# Design review: a minibinder for ornithine aminotransferase

The target is ornithine aminotransferase, of which the chain shown may be a single domain. The site is mostly helical, with exposed aromatic and aliphatic side chains bordered by polar and charged ones. Nothing here has been assayed: all structures and effects on binding are model predictions.

Target sequence: MKMFIDKDSWGRFSINDLSERDLRLFYEALRIYAQANLGRIHPEDNVRIFGFSSEFFQALNEKKPSPGNVLPGACVID

Starting binder, 81 residues: SKEEEERRKKDLEQDIMLLIDVIKYHQRKVKEMGEGEKKEKKRYEEEIDALKKVLSKFYKMTKYIPIDEDVLEKAEEILAQ

A model of the two together, with the target as the first chain:
């Protein structure tokens, strides 16, 4: 299934069906942008960039059961 | 895998150091601002606070992704302000 963007009734957007490779691409692109433009990025965008990095690390450290193999109470730690 | 673990360590170290650089940049800018820039100064101070909260999240991640002690100490210095 391909990545797609939805818009909700409040005008907020979501990016859906991201693979791990998609996430890493976005993460790398944002890091390069921040490194190349230090001091020239709007203040609110720094929070957005590093906020995405935080979500990226959290997503990669979570274990998710496969659909056919659900582990009792061990899917998420912390 | 070992490759994934090393990549995550490198990524986290790089992001912590970059985030610290961004925080320090904004702190220097605040110190350069005069009386005619009070609204801009407040905006930068709010940004610094928000960035420190993200740094705190990265610091908590070091429980799961161990990083070099030098980088950890630098993060702790900023968070202790």
């Amino acid at each position: 299934m391909k990545m797609f963007i939805d818009k909700d009734s409040w005008g907020r957007f979501s990016i859906n069906d991201l693979s791990e490779r998609d996430l890493r691409l976005f993460y790398e692109a944002l890091r390069i942008y921040a490194q190349a433009n230090l001091g020239r990025i709007h203040p609110e965008d720094n929070v957005r960039i590093f906020g995405f990095s935080s979500e990226f690390f959290q997503a990669l450290n979570e274990k998710k059961p496969s659909p056919g193999n659900v582990l009792p109470g061990a899917c998420v730690i912390d | 895998s070992k490759e994934e673990e090393e990549r995550r360590k490198k990524d986290l170290e790089q992001d912590i150091m970059l985030l610290i650089d961004v925080i320090k940049y904004h702190q220097r800018k605040v110190k350069e601002m005069g009386e005619g820039e009070k609204k801009e100064k407040k905006r930068y101070e709010e940004e610094i606070d928000a960035l420190k909260k993200v740094l705190s999240k990265f610091y908590k991640m070091t429980k799961y992704i161990p990083i070099d002690e030098d980088v950890l100490e630098k993060a702790e210095e900023i968070l202790a302000q």

The binder presents two helices. On the first, D11 forms salt bridges with target R24 and R31, D15 hydrogen-bonds to target Y27 and S53, and L18, L19 and V22 gather around target F50. Binder Y25 reaches the target loop at G39. The second helix lies across target P43, V47, F50 and F57. Each round modifies the best design so far, called the reference, and is compared with it.

## Round 1: D15K

The first-helix replacement D15K is predicted to destabilize the complex and is dropped. The aspartate hydrogen-bonds to target Y27 and S53, while the lysine variant cannot be placed reliably. A longer, positive side chain probably suits neither those partners nor nearby target R31.

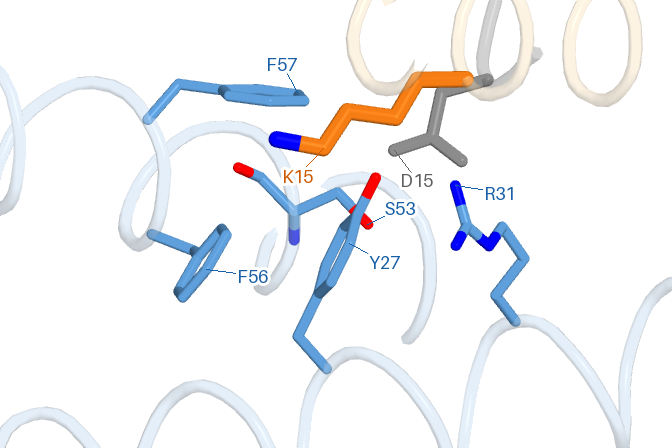
D15K laid onto the reference pose near target Y27, R31 and S53, with the old side chain gray, the new one orange and target residues blue. Each close-up shows one of several predicted models, with close polar atoms joined by dashes; the description keeps to bonds found in a majority of the models.

## Round 2: D21A, V22L and Y64H

With D21A, V22L and Y64H, the design is predicted to bind worse, so the reference stands. Binder V22 sits against target L38, N46 and F50, whereas D21 only grazes target L38 and Y64 has no lasting contact. Leucine might crowd the valine's space, but the variant's placement is uncertain and no replacement is isolated.

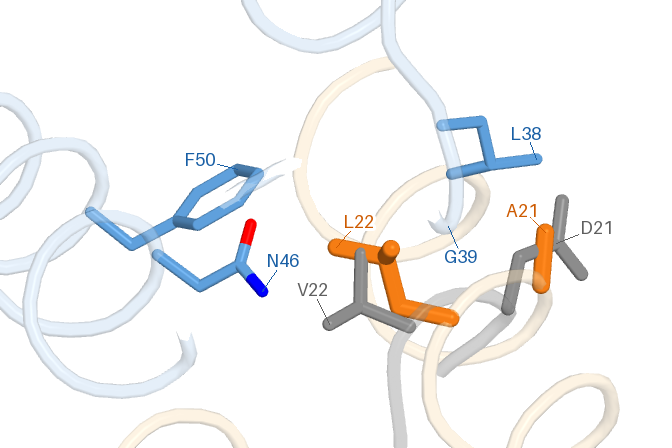
V22L and D21A beside target L38, G39, N46 and F50.

## Round 3: H26T

H26T is favored by the calculation and enters the reference. On the first helix, histidine brushes target P43 and N46, while threonine makes no consistent contact. Binder D11 also loses its backbone hydrogen bond with target Y27, and D15 its bond to target S53. These contacts do not explain the gain.

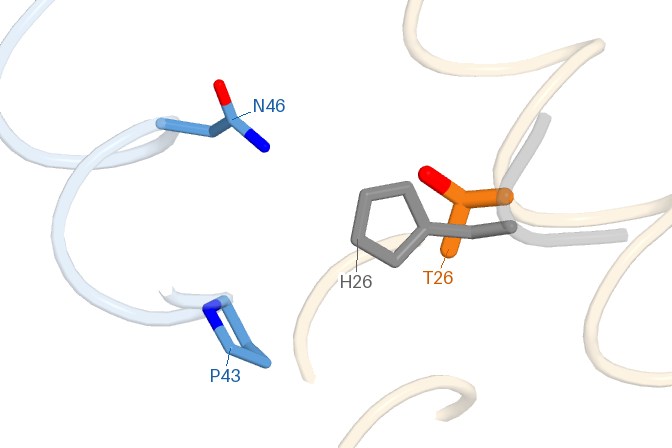
H26T near target P43 and N46.

## Round 4: D15K, L19Y and F58Y

Combining D15K, L19Y and F58Y makes the modelled interaction much weaker, and none is kept. In the reference, D15 bonds to target Y27, L19 touches target F50, and F58 covers target S53, S54 and F57. The variant has no dependable pose. Lysine is already disfavored alone, and a bulky ring at position 19 may add to the cost.

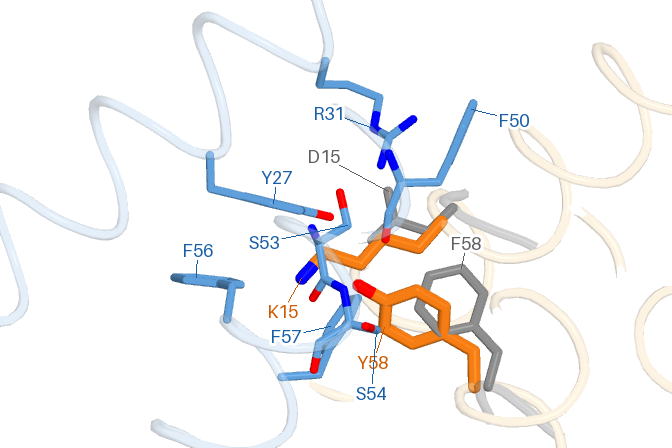
D15K and F58Y laid onto the reference pose, with target Y27, R31, F50 and F57.

## Round 5: R8K, L12V and F58Y

R8K, L12V and F58Y together leave predicted binding about the same and are not adopted. Each conservative replacement keeps its partners: K8 hydrogen-bonds to target N61, V12 touches target F57, and Y58 covers target S53, S54 and F57. Binder K57 gains polar contacts with target E55 and Q58, while D15 loses contact with target F57.

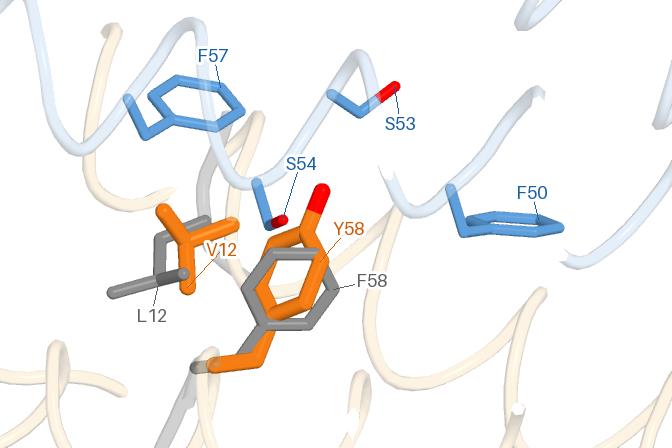
F58Y and L12V with target F50, S53, S54 and F57.

## Round 6: F58Y

F58Y alone is about neutral in the calculation, so the reference keeps phenylalanine. This second-helix ring stays against target S54 and F57 but leaves S53. Binder K57 again engages target E55 and Q58, showing that added polar contacts need not bring a predicted gain.

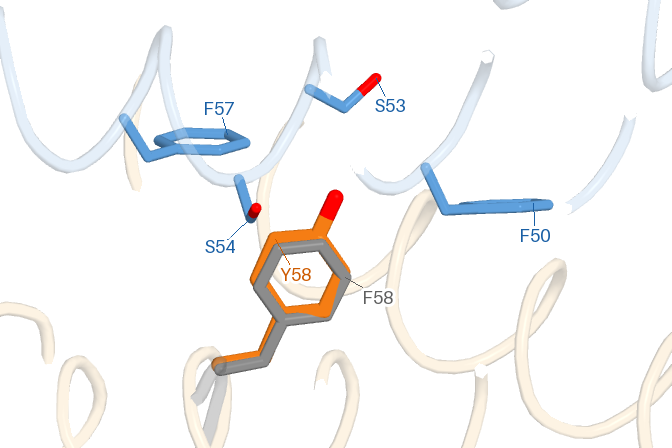
F58Y beside target F50, S53, S54 and F57.

## Round 7: D15H

D15H is expected to hurt binding and is set aside. Histidine adds packing against target F50 and S53 and a hydrogen bond to S53, but gives up the bond to target Y27. A compact, negative side chain near target Y27 and R31 appears to matter more than extra contact surface.

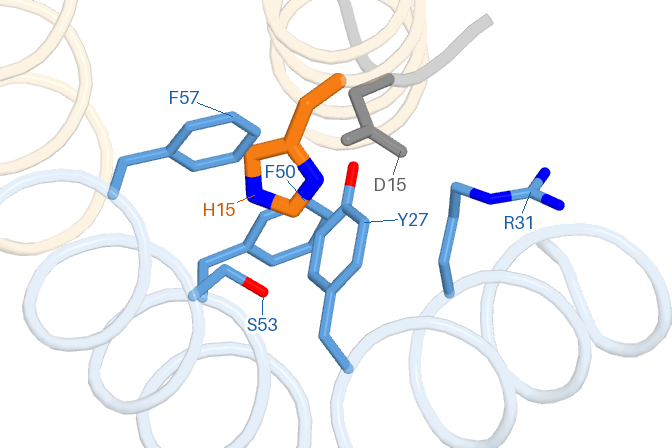
D15H among target Y27, R31, F50, S53 and F57.

## Round 8: L12D, D15S and R43F

The calculation disfavors L12D, D15S and R43F as a set, leaving the reference unchanged. Binder D12 and S15 both hydrogen-bond to target Y27, and F43 gains contact with target P43. A bond to Y27 is thus not sufficient. Removing the charge at position 15, or putting an acid against target F57 at position 12, could be responsible.

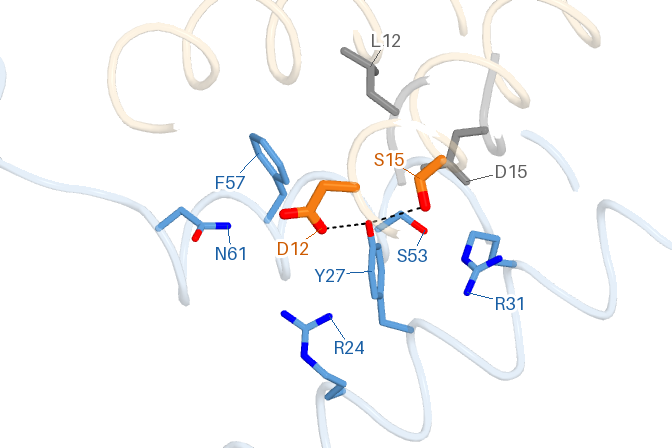
D15S and L12D near target Y27, R31, S53 and F57.

## Round 9: L18I

L18I is predicted to bind worse, so leucine stays. Isoleucine keeps target Q35 and F50 but trades A34 for R31, and binder V22 loses its contact with target F50. Branching closer to the backbone probably disturbs the fit around that ring, even at equal size.

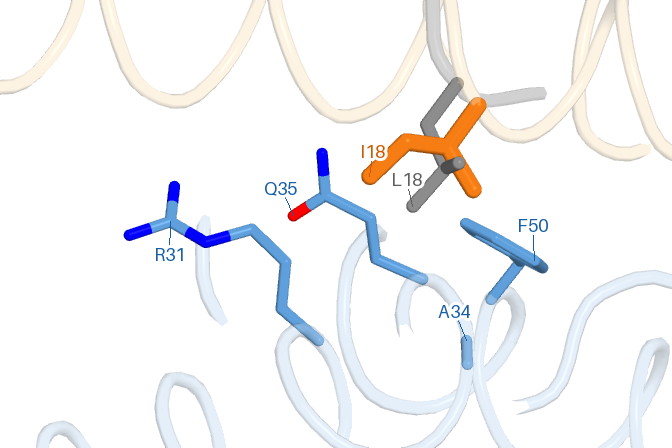
L18I with target R31, A34, Q35 and F50.

## Round 10: R7M, D11Y and L18G

R7M, D11Y and L18G are predicted to destabilize the complex severely and are discarded. No reliable pose emerges. The set replaces the arginine lying against target R24, removes the acid paired with R24, and strips away the side chain touching target A34, Q35 and F50. Glycine may also loosen the first helix, but the individual costs cannot be separated.

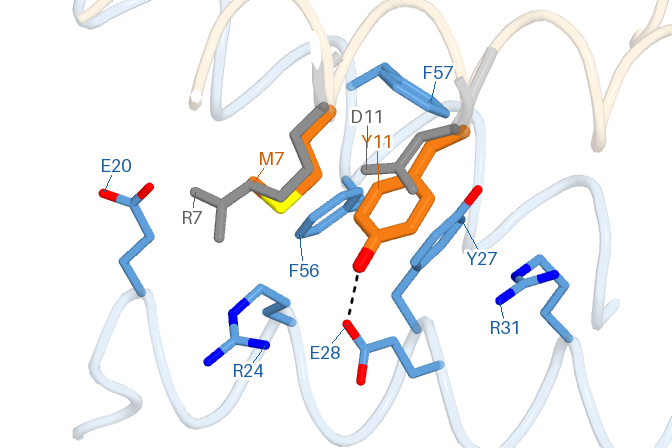
D11Y and R7M near target R24, Y27, R31 and F57.

## Round 11: L19V

The modelled interaction gets weaker with L19V, and the reference holds. Both side chains touch target F50, so the contacts alone do not explain the loss. Valine is shorter and less suited to a helix, and either property may contribute.

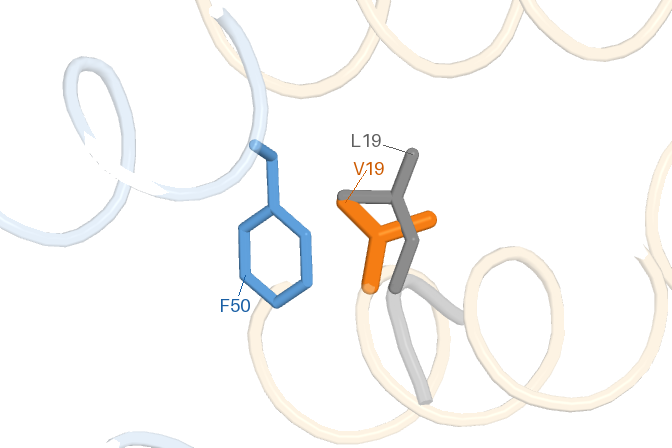
L19V against target F50.

## Round 12: T26H, E47A and F58Y

T26H, E47A and F58Y are predicted to stabilize the complex greatly, and all pass into the reference. The restored H26 rests on target P43 and N46, A47 keeps the glutamate's contact with target P43, and Y58 meets target S54 and F57. Binder R43 and K57 gain salt bridges to target E44 and E55 respectively, and binder L51 reaches target F50.

Removing the acid at position 47 may free R43 to pair with target E44. That would fit the neutral result for F58Y alone, but E47A is not isolated, so the credit belongs to the combination.

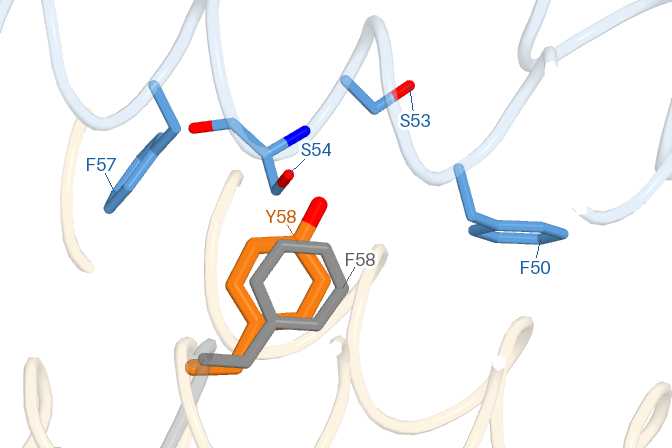
F58Y with target F50, S53, S54 and F57.

## Round 13: V22A, Y25F and Y58L

V22A, Y25F and Y58L are together expected to hurt and are not retained. A22 keeps target F50 but no longer reaches L38 or N46, and F25 cannot hydrogen-bond to the backbone of target G39. L58 still touches target S54 and F57, although binder K57 loses its bonds to target E55 and Q58. Any of these losses could contribute.

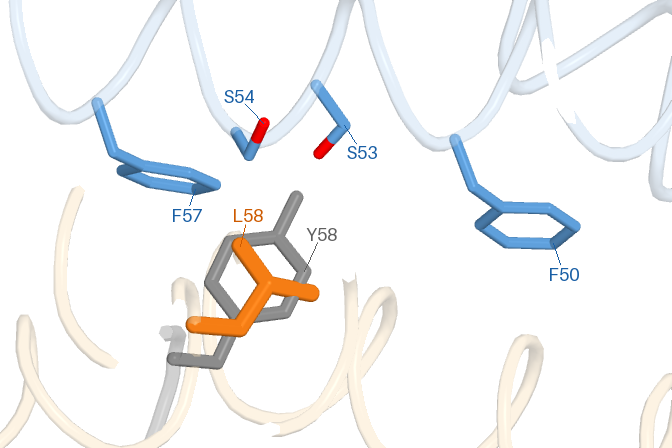
Y58L beside target F50, S53, S54 and F57.

## Round 14: Y58T

Y58T makes little difference to predicted binding, and tyrosine remains. Threonine only skims target S54 and F57, where the ring lies against both. A large aromatic side chain therefore seems dispensable here.

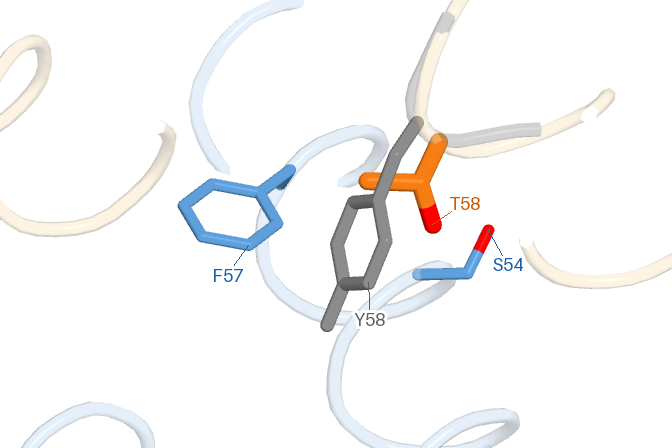
Y58T near target S54 and F57, with the old binder laid onto the new pose.

## Round 15: V54I

With V54I the design is predicted to bind better and becomes the reference. This second-helix position touches target F50 before and after. Isoleucine's extra carbon plausibly fills the space beside that ring more completely.

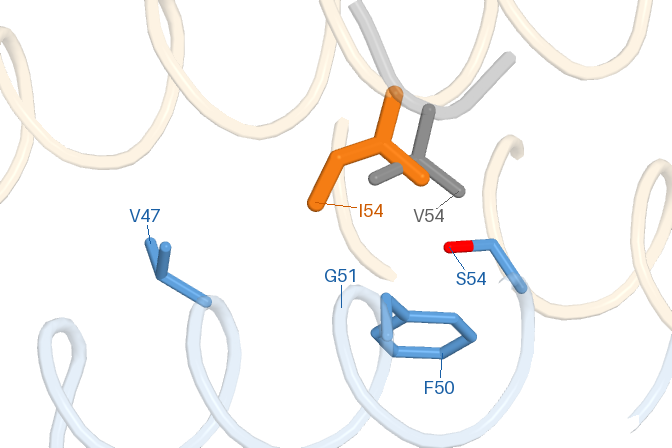
V54I among target V47, F50, G51 and S54.

## Round 16: Y25F

Y25F is strongly disfavored by the calculation and is rejected. Without the hydroxyl, the hydrogen bond to the backbone of target G39 disappears. The binder shifts, its ring moves to target I32, Y33 and A36, and binder H26 loses target N46. The bond probably helps hold the first helix in register, although F25 stays at G39 in the different background of round 13.

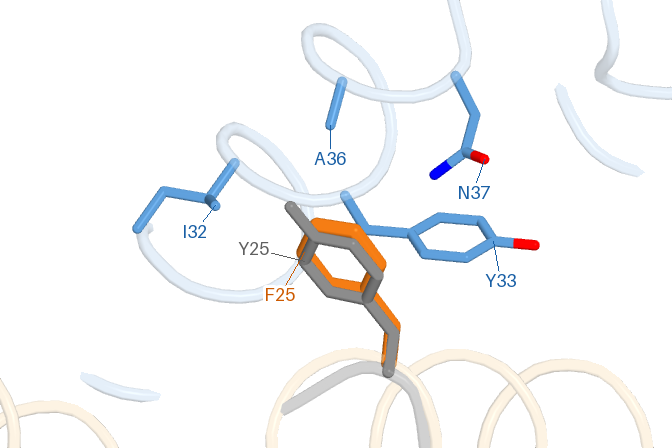
Y25F with target I32, Y33, A36 and N37, the old binder laid onto the new pose.

## Round 17: R7M

R7M makes the modelled interaction far weaker, so arginine is retained. Binder R7 lies against target R24 despite their like charges, whereas methionine finds no stable partner and the binder adopts a different pose. Arginines can stack on one another, which may matter here, but the contacts do not account for so large a loss.

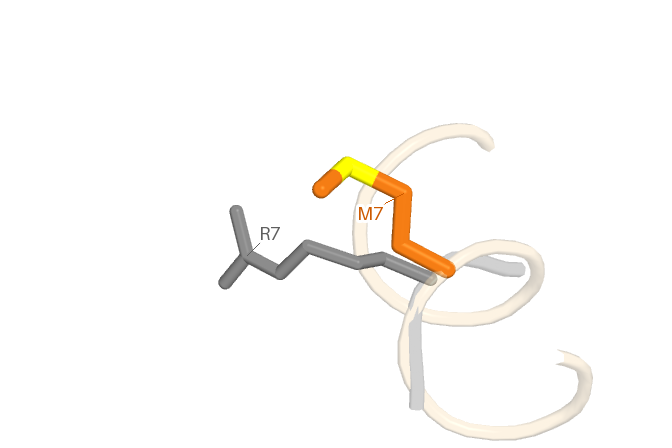
R7M with the old binder laid onto the new pose and no target residue near enough to draw.

## Round 18: H26T

H26T leaves predicted binding essentially unchanged in this background, and histidine stays. Threonine gives up the packing against target P43 and N46, while binder L51 picks up N46, perhaps in compensation. The same replacement is favored in round 3, so its value appears to depend on the surrounding sequence.

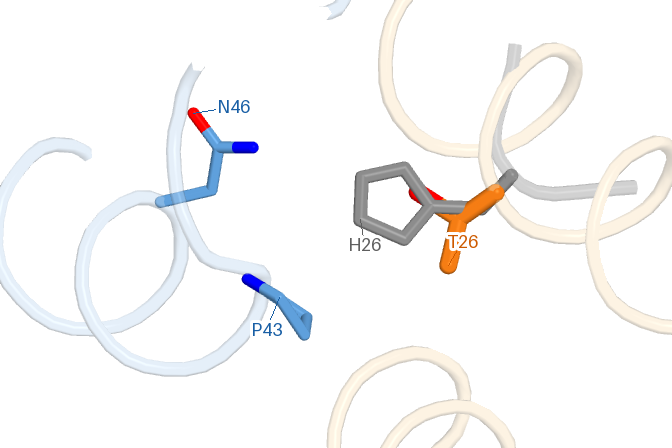
H26T beside target P43 and N46.

## The resulting design and what the target favors

The best design is the round 15 variant, which is predicted to bind far better than the start. It carries E47A, V54I and F58Y, with position 26 back at histidine.

Final sequence: SKEEEERRKKDLEQDIMLLIDVIKYHQRKVKEMGEGEKKEKKRYEEAIDALKKILSKYYKMTKYIPIDEDVLEKAEEILAQ

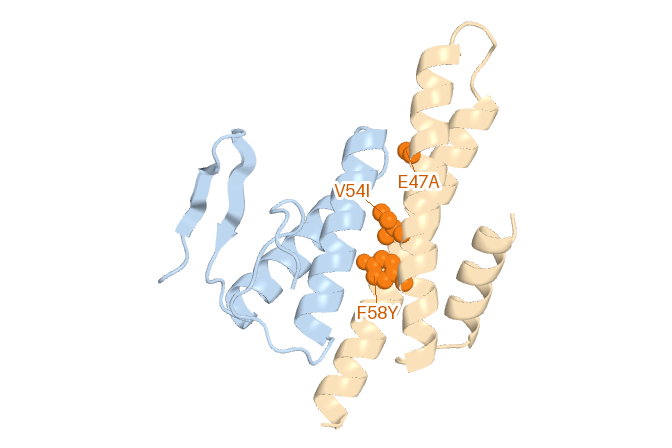
The whole final complex, with the target pale blue, the binder pale orange and side chains that differ from the start as orange spheres.

The predictions favor a closely fitted aliphatic cluster around target F50: leucines at binder positions 18 and 19, isoleucine at 54, and probably valine at 22, which is varied only in combinations. On one side, they favor tyrosine at 25, whose hydroxyl reaches the backbone of target G39. On the other, they favor arginine at 7 and aspartate at 15, which in the final design bonds to target Y27 and pairs with R31. Binder D11, bridging target R24 and R31, also looks worth keeping, though it is never changed alone.

Alanine at 47, with binder R43 and K57 facing target E44 and E55, is supported as part of a combination. Positions 26 and 58 are more tolerant, and both accept threonine. The calculations argue against lysine or histidine at 15, isoleucine at 18, valine at 19, removing the hydroxyl at 25, and replacing R7 merely because it sits beside a like charge.